# Mutating an antibody Fv against copper-exporting P-type ATPase A

The starting design is an antibody Fv set against a largely helical face of a bacterial protein, copper-exporting P-type ATPase A.

Target sequence: MLKLKVEGMTCNHCVMAVKKALSRGPGVERAEVSLERGEALVEGNADPKALIQAVEAEGYRAEVLA

Starting Fv: VH: QVQLVQSGAEVKKPGSSVKVSCKASGGTSRLKDVSWVRQAPGQGLEWMGWIMFSDGLTNYAQKFQGRVIITADESSNTAYMELNSLKSEDTAVYYCAKEGRDDSAPNPLEATLPLAIWGQGTMVTVSS VL: DIVLTQTPLSLPVSLGDQASISCRSSQSLLGPNGITYLHWYLQKPGQSPKLLIYKVSNRVSGVPDRFSGSGSGTDFTLKISRVEAEDLGVYFCSQENSGIDYTFGAGTKLELK

A model of the two together, with the target as the first chain:
């Protein structure tokens, strides 16, 4: 279970964009995104660097929390 | 190889509802998301919406908002599309489709193929 | 609301002709990651659509190299260098807005003269 801080999400469209980007990642089984917390929880065996790159490619900022 | 198998053709009356199923068979991958696309006779393709299986998040095309309900049963690897308040204009073939994967792509962001795997289609006829 | 406009709507050809199909988008399809999410499908009579070309110019495995895609921004083209009988059908361009929502062009029917 990997937790990301995601900055710049302001609406449900943003949440959907981030969720789709994470879900496409290799090794990702499940991605949950919280607009209220500005966080994403990712299940599976995914490379954190690839997940950050995927989120940032959509125009948001991301960093690993845990 | 993964295949999407849809439920059979339906004949419906105006004002009723239809629910079409789409089940993944073959292959080893669980469905992550499914889109629904329809095509009226002799017409083009209309995307209706998609669902993510993990949490049931949906996104619907504006045209269908309020009439379409897309659901998923993760345990059976099956998606459903329900269209309410049917009109004759809803006569169409309804497809489910999912993303594919290009294993030859140089990085993970480029590995996803858009709607690459399509069901066989389900004809829904709305007539009085 | 992204609108894709295809021209022509009908393209009569003889076998062996070059064919060229245009798709124009109401707004740029270039994503912030530098990827353009414009795709091409072929639907043969009685069949489901088949993906031919994704992200402007990438052929799906098994698609012959006589098919090529090009374009950027709002203007895109699918070319067939020598049309064969198996290429007849309706071609659709599509966009996916980073996987969030999809739209399709109205289609171009490639048919024999």
């Amino acid at each position: 279970m990997l937790k990301l801080k995601v900055e710049g999400m302001t609406c449900n469209h943003c949440v959907m964009a981030v969720k789709k980007a994470l879900s496409r990642g290799p090794g990702v089984e499940r991605a949950e995104v919280s607009l209220e917390r500005g966080e994403a929880l990712v299940e599976g065996n995914a490379d954190p660097k690839a997940l950050i790159q995927a989120v940032e490619a959509e125009g948001y900022r991301a960093e690993v929390l845990a | 190889q993964v295949q999407l198998v849809q439920s059979g053709a339906e004949v419906k009356k105006p004002g009723s509802s239809v629910k079409v199923s789409c089940k993944a068979s073959g292959g080893t991958s669980r469905l992550k998301d499914v889109s629904w696309v329809r095509q009226a006779p002799g017409q083009g393709l209309e995307w209706m919406g998609w669902i993510m299986f993990s949490d049931g998040l949906t996104n619907y095309a504006q045209k269908f908002q309020g009439r379409v309900i897309i659901t998923a049963d993760e345990s059976s690897n099956t998606a459903y599309m329900e269209l309410n308040s049917l009109k004759s204009e809803d006569t169409a073939v309804y497809y489910c489709a999912k993303e594919g994967r290009d294993d030859s792509a140089p990085n993970p962001l480029e590995a996803t193929l858009p709607l690459a795997i399509w069901g066989q289609g389900t004809m829904v006829t709305v007539s009085s | 609301d992204i609108v894709l406009t295809q021209t022509p709507l009908s393209l009569p050809v003889s076998l062996g002709d070059q064919a060229s199909i245009s798709c124009r988008s109401s707004q740029s399809l270039l994503g912030p990651n530098g990827i353009t999410y414009l795709h091409w499908y072929l639907q043969k009579p009685g069949q489901s659509p088949k993906l031919l070309i994704y992200k402007v110019s990438n052929r799906v495995s098994g698609v012959p190299d006589r098919f090529s895609g090009s374009g950027s921004g709002t203007d895109f083209t699918l070319k067939i260098s020598r049309v064969e009988a198996e290429d007849l059908g309706v071609y659709f361009c599509s966009q996916e807005n980073s996987g969030i929502d999809y739209t399709f062009g109205a289609g171009t029917k490639l048919e024999l003269k």

All structures and binding outcomes here are computed, and none comes from an assay. Binder residues are marked HC (heavy chain) or LC (light chain) and numbered sequentially along each chain, while unmarked residues belong to the target.

The heavy chain forms salt bridges along one target helix: HC Asp55 with Lys19, HC Asp33 with Lys20, and HC Glu99 with Lys20 and Arg24. CDR-H2 also reaches the strand at Arg30, and CDR-H3 touches the loop at Pro26. The light chain meets His13 and Ala17, along with Ala57 and Glu58 on a second helix. Each variant is compared with the template, the best design up to that point.

## HC Trp50→Arg

In silico, HC Trp50→Arg should lower affinity. The CDR-H2 tryptophan lies against Met16 and Lys20, whereas the arginine variant yields no reliable bound structure. Replacing a broad aromatic surface with a positive charge beside a lysine is a plausible cause.

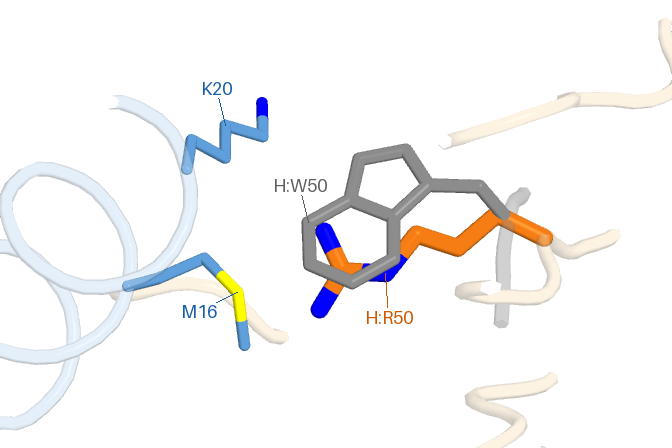
HC Trp50→Arg with Met16 and Lys20, showing the old side chain in gray, the new one in orange and target residues in blue. Only one of the repeated predictions is pictured each time, with dashes for its possible hydrogen bonds; some don't hold up in repeat predictions, and the text doesn't count them.

## LC Ile100→Arg

If LC Ile100→Arg is applied, predicted binding goes down. This CDR-L3 isoleucine rests on His13 and Ala17. With arginine the complex again cannot be placed confidently, so we can only infer that a long, charged side chain suits this spot poorly.

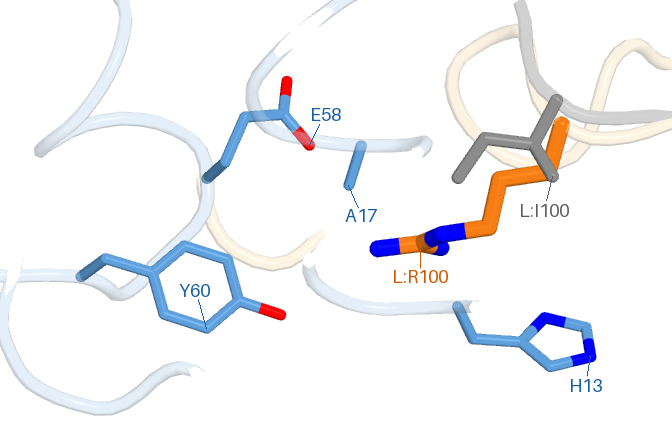
LC Ile100→Arg with His13, Ala17, Glu58 and Tyr60.

## HC Thr112→Val

HC Thr112→Val probably makes no difference to modelled binding. Both residues sit against Arg24 from CDR-H3. Valine keeps threonine's branched shape but lacks its hydroxyl, which therefore seems dispensable. The starting design remains the template.

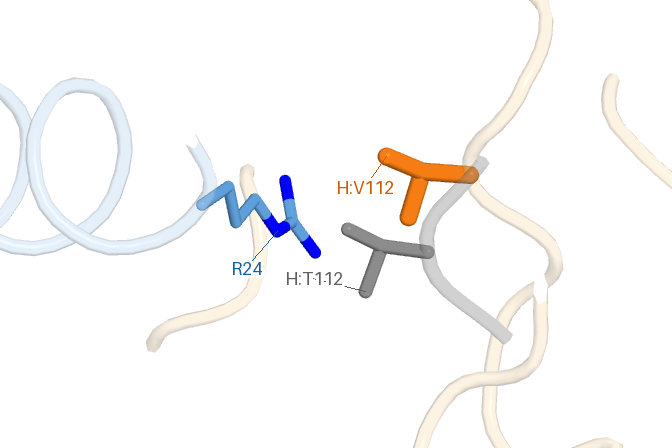
HC Thr112→Val with Arg24.

## HC Pro108→Gln

In silico, HC Pro108→Gln should not alter affinity. The CDR-H3 proline touches Pro26. Glutamine extends that contact to Arg24 and Gly25 and hydrogen-bonds to the Ala21 backbone. The cost of partly burying a polar amide may cancel these gains, and the mutation is not kept.

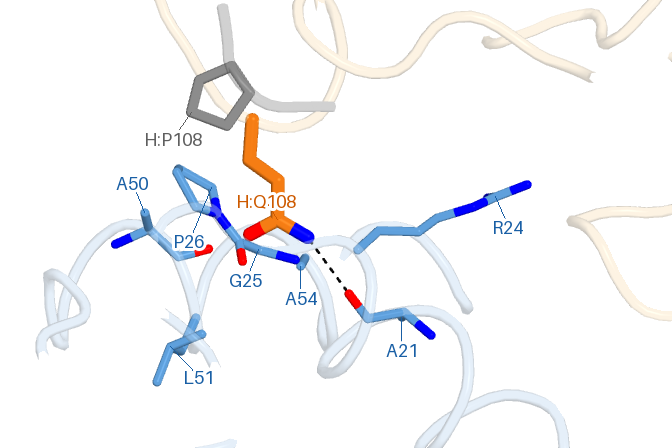
HC Pro108→Gln with Ala21, Arg24, Gly25, Pro26, Ala50 and Ala54.

## HC Pro108→Ile

With HC Pro108→Ile, predicted binding goes up. Where proline meets only Pro26, isoleucine covers Arg24, Gly25 and Pro26 and reaches Ala50 and Ala54 on the second helix. Its branched hydrocarbon appears to fit the largely nonpolar surface between the helices. This variant becomes the template.

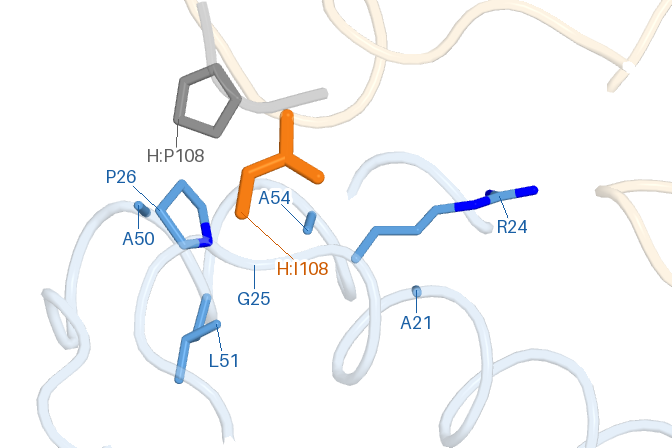
HC Pro108→Ile with Arg24, Gly25, Pro26, Ala50, Leu51 and Ala54.

## HC Leu57→Glu

HC Leu57→Glu probably impairs modelled binding. In CDR-H2, leucine's packing against Lys19 gives way to a salt bridge, and HC Ile108 loses Ala54. Lysine has a long hydrocarbon stem, and covering it may be worth more than adding an acid when HC Asp55 already pairs with the charge.

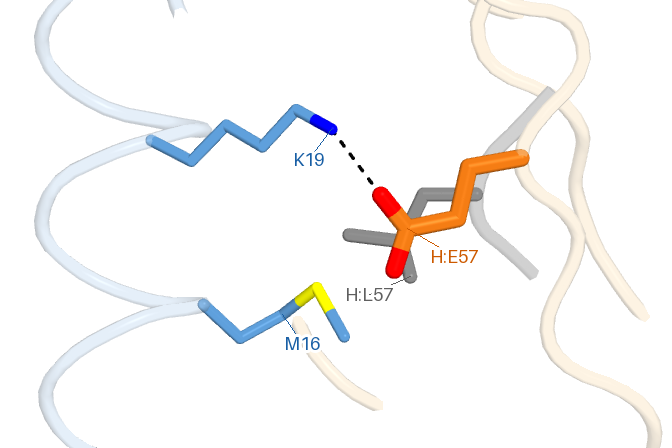
HC Leu57→Glu with Met16 and Lys19.

## LC Ser98→Lys

In silico, LC Ser98→Lys should raise affinity greatly. The CDR-L3 serine hydrogen-bonds to Glu58. Lysine lies along Ala17 and Glu58 and hydrogen-bonds to both Tyr60 and the Glu58 backbone. Its length likely lets the stem pack while the amine reaches polar partners at the end of the helix.

Elsewhere, HC Asp33 gains packing with Lys20, HC Leu109 meets Ala57, and LC Asn97 hydrogen-bonds to His13. The template now carries HC Ile108 and LC Lys98.

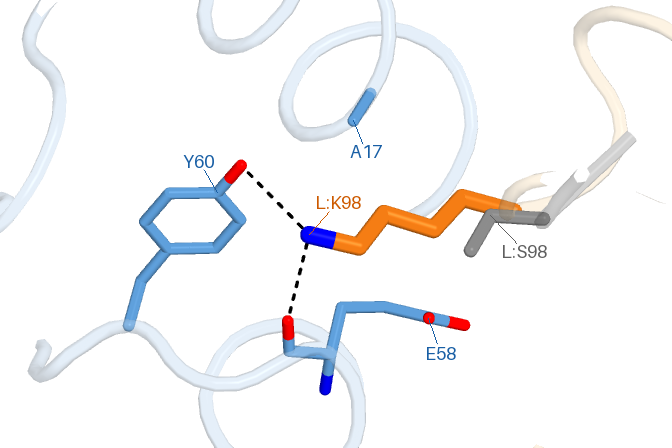
LC Ser98→Lys with Ala17, Glu58 and Tyr60.

## HC Ile108→Ser

If HC Ile108→Ser is applied, predicted binding falls sharply. Serine only grazes Arg24, Gly25, Pro26 and Ala54, and leaves Ala50 altogether. It is presumably too small and polar to cover the surface that isoleucine occupies.

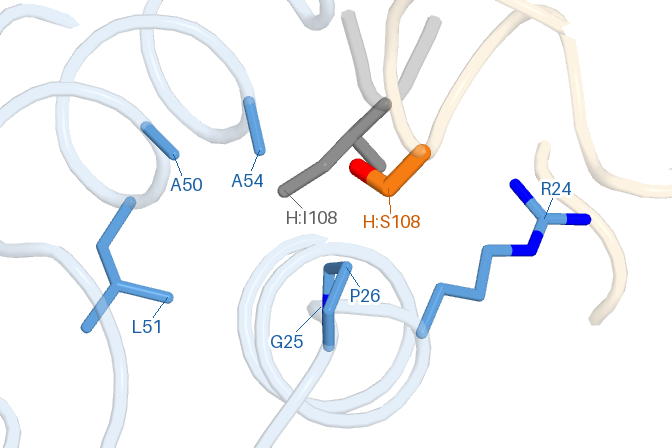
HC Ile108→Ser with Arg24, Gly25, Pro26, Ala50 and Ala54.

## HC Ser54→Ile

HC Ser54→Ile probably weakens modelled binding. Isoleucine contacts Ser23, Glu29 and Ala31, but the hydrogen bond from this CDR-H2 position's backbone to Arg30 disappears. HC Met52 picks up Lys20, while HC Asp33 loses its packing and salt bridge there and HC Lys32 loses its bond to the Val28 backbone. Branching so close to the main chain may push the loop out of position.

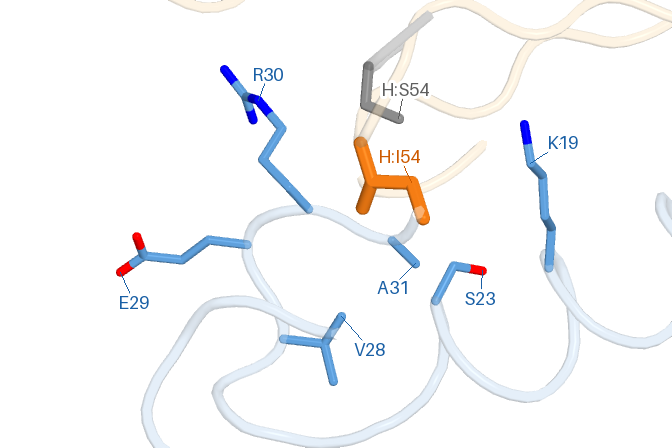
HC Ser54→Ile with Ser23, Glu29, Arg30 and Ala31.

## LC Gly99→Arg

In silico, LC Gly99→Arg should lower affinity severely. The CDR-L3 glycine just brushes Lys20 and Arg24. Arginine gains a hydrogen bond from its backbone to Lys20, but presses against Arg24, bringing positive charges together. Repulsion and crowding could explain why HC Asp33 stops packing against Lys20, HC Ile108 leaves Ala54, and LC Asn97 releases His13.

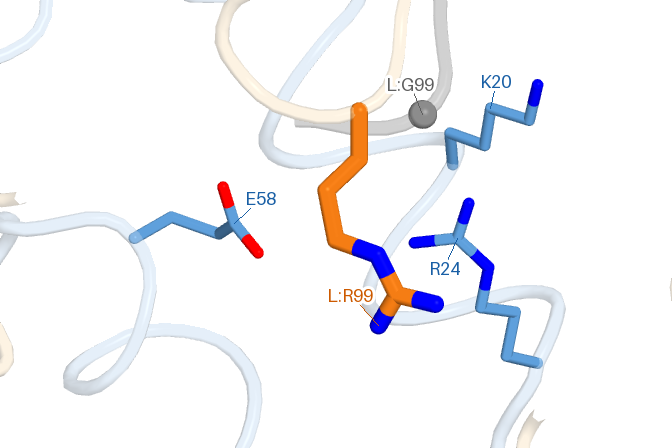
LC Gly99→Arg with Lys20, Arg24 and Glu58.

## HC Ile108→Leu

With HC Ile108→Leu, predicted binding drops steeply. Leucine keeps Arg24, Gly25 and Pro26 but misses Ala50 and Ala54. HC Met52 gains Lys20, and LC Asn97 and LC Asp101 lose hydrogen bonds to His13. Leucine and isoleucine are equally large and similarly hydrophobic, so the position of the branch seems to decide whether the second helix is reached.

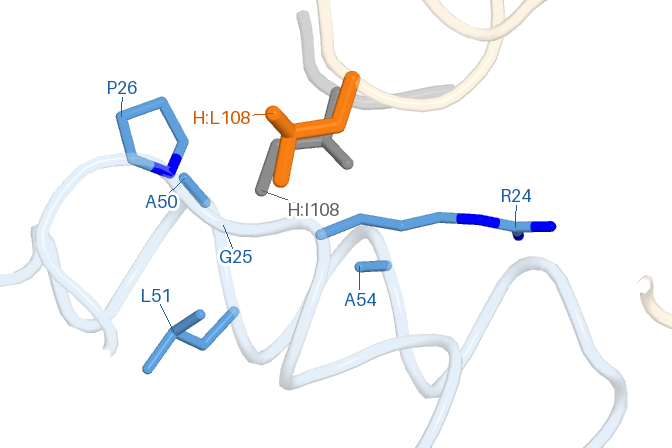
HC Ile108→Leu with Arg24, Gly25, Pro26, Ala50 and Ala54.

## LC Pro32→Val

LC Pro32→Val probably leaves modelled binding unchanged. The CDR-L1 proline rests on Glu58 and Gly59, while valine only skims Gly59. Elsewhere, HC Trp50 gains contact with Met16 and HC Glu74 pairs with Arg30, but HC Lys32 loses a bond to the Gly25 backbone. Either the proline contributes little or these shifts compensate, and the template stays as it is.

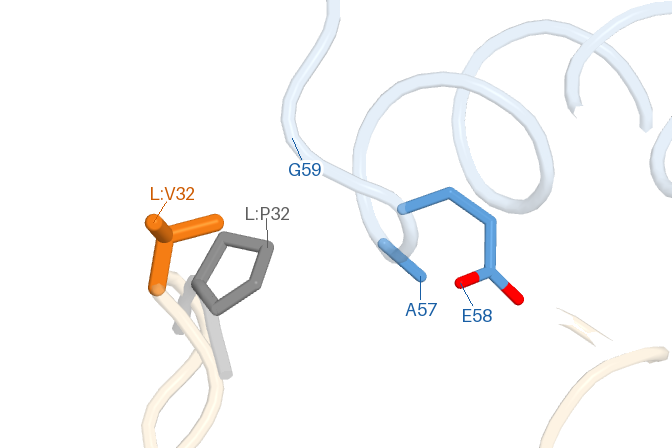
LC Pro32→Val with Ala57, Glu58 and Gly59.

## HC Thr112→Pro

In silico, HC Thr112→Pro should reduce affinity greatly. Proline still meets Arg24, so the direct contact does not explain the result. Although HC Leu109 gains Ala54, HC Ile108 loses Arg24 and Gly25, and HC Lys32 loses its Gly25 bond. Unlike threonine or valine, proline locks the backbone into a ring, which may distort CDR-H3.

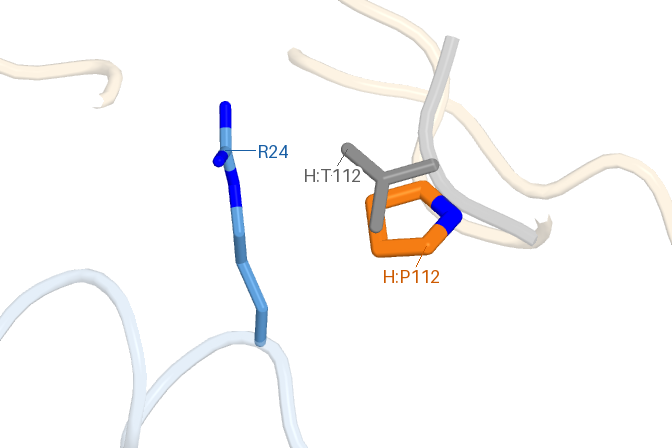
HC Thr112→Pro with Arg24.

## HC Ser54→Trp

If HC Ser54→Trp is applied, predicted binding rises. Tryptophan keeps serine's backbone hydrogen bond to Arg30, adds one to the Glu29 backbone, and spreads over Lys19, Ser23 and Val28 through Ala31. Its flat ring, which also carries a hydrogen-bond donor, seems to fit between helix and strand without the disruption isoleucine causes.

HC Lys32 gains packing with Ser23, HC Trp50 contacts Met16, and framework HC Glu74 forms a salt bridge with Arg30. The gains apparently outweigh the hydrogen bonds lost from HC Lys32 to Gly25 and from LC Asn97 and LC Asp101 to His13. HC Trp54 joins the template.

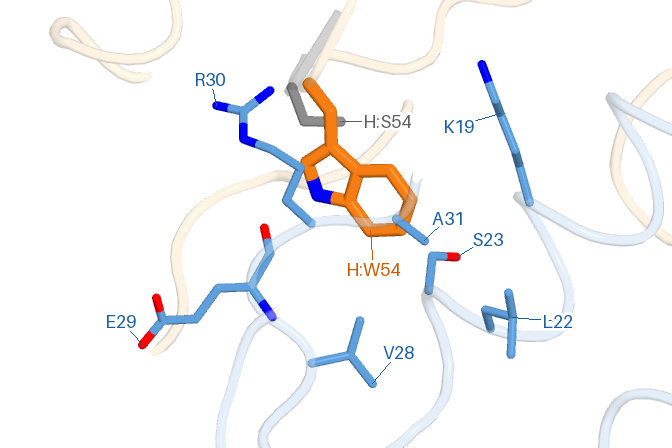
HC Ser54→Trp with Lys19, Ser23, Val28, Glu29, Arg30 and Ala31.

## HC Asn107→Ser

HC Asn107→Ser probably has no effect on modelled binding. Although this CDR-H3 position neighbors HC Ile108, neither asparagine nor serine makes lasting contact with the target, so there is little to gain or lose.

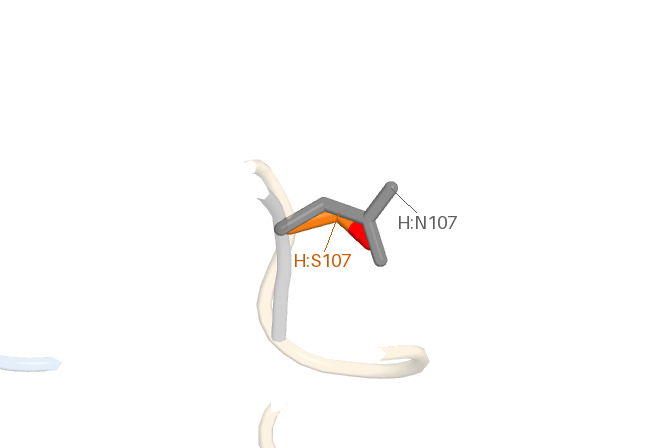
HC Asn107→Ser, with no target residue near enough to draw.

## LC Asp101→Ser

In silico, LC Asp101→Ser should leave affinity about the same. In the current template this CDR-L3 aspartate only brushes His13, and serine has no persistent partner. Such a marginal contact appears expendable.

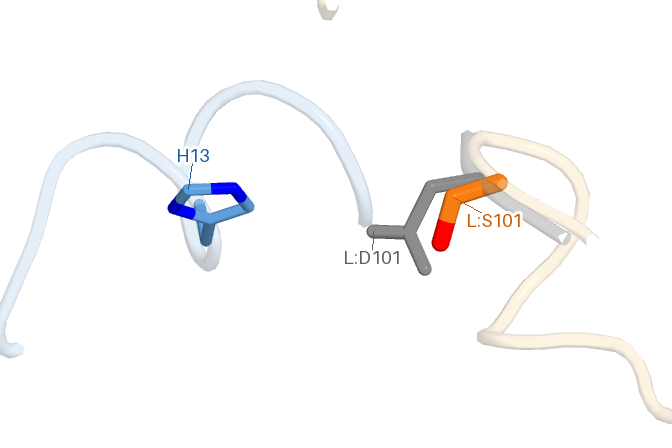
LC Asp101→Ser with His13.

## LC Asp101→Asn

With LC Asp101→Asn, predicted binding stays flat. Asparagine keeps aspartate's size, removes its charge and gives up the faint contact with His13. Together with serine, it suggests that the charge matters little here. Neither mutation is kept.

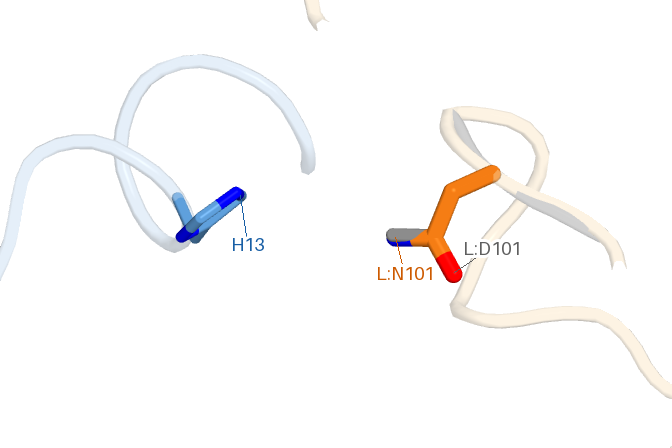
LC Asp101→Asn with His13.

## The final design

The best design carries HC Ser54→Trp / HC Pro108→Ile / LC Ser98→Lys. It is predicted to bind far better than the starting Fv, and its interface is modelled with confidence.

Final Fv: VH: QVQLVQSGAEVKKPGSSVKVSCKASGGTSRLKDVSWVRQAPGQGLEWMGWIMFWDGLTNYAQKFQGRVIITADESSNTAYMELNSLKSEDTAVYYCAKEGRDDSAPNILEATLPLAIWGQGTMVTVSS VL: DIVLTQTPLSLPVSLGDQASISCRSSQSLLGPNGITYLHWYLQKPGQSPKLLIYKVSNRVSGVPDRFSGSGSGTDFTLKISRVEAEDLGVYFCSQENKGIDYTFGAGTKLELK

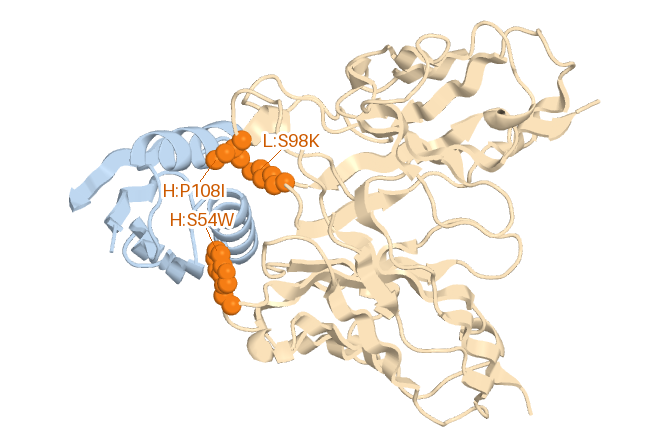
The whole final complex, with the target in pale blue, the binder in pale orange and the side chains that differ from the start as orange spheres.

## What this target wants from a binder

The predictions favor side chains closely matched in shape to three sites. HC 54 suits a flat aromatic that lies between Lys19, Ser23 and the Glu29–Ala31 strand while preserving the bond to Arg30. HC 108 suits isoleucine, spanning Arg24 and Pro26 on one side and Ala50 and Ala54 on the other. LC 98, where the predicted gain is largest, suits a lysine long enough to reach Tyr60 and the Glu58 backbone.

Around these, the modelled interface pairs the acids HC Asp33, HC Asp55 and HC Glu99 with Lys19, Lys20 and Arg24. It also favors hydrophobic cover from HC Trp50, HC Leu57 and LC Ile100, which in the final design lie over Met16 and the neighboring lysines. LC 32, LC 101 and HC 107 tolerate the mutations tried, and HC 112 accepts threonine or valine.

The predictions argue against arginine at HC 50, LC 99 or LC 100, near the target's basic helix, and against trading the packing at HC 57 for a salt bridge. They also disfavor proline at HC 112, serine or leucine at HC 108, and isoleucine at HC 54.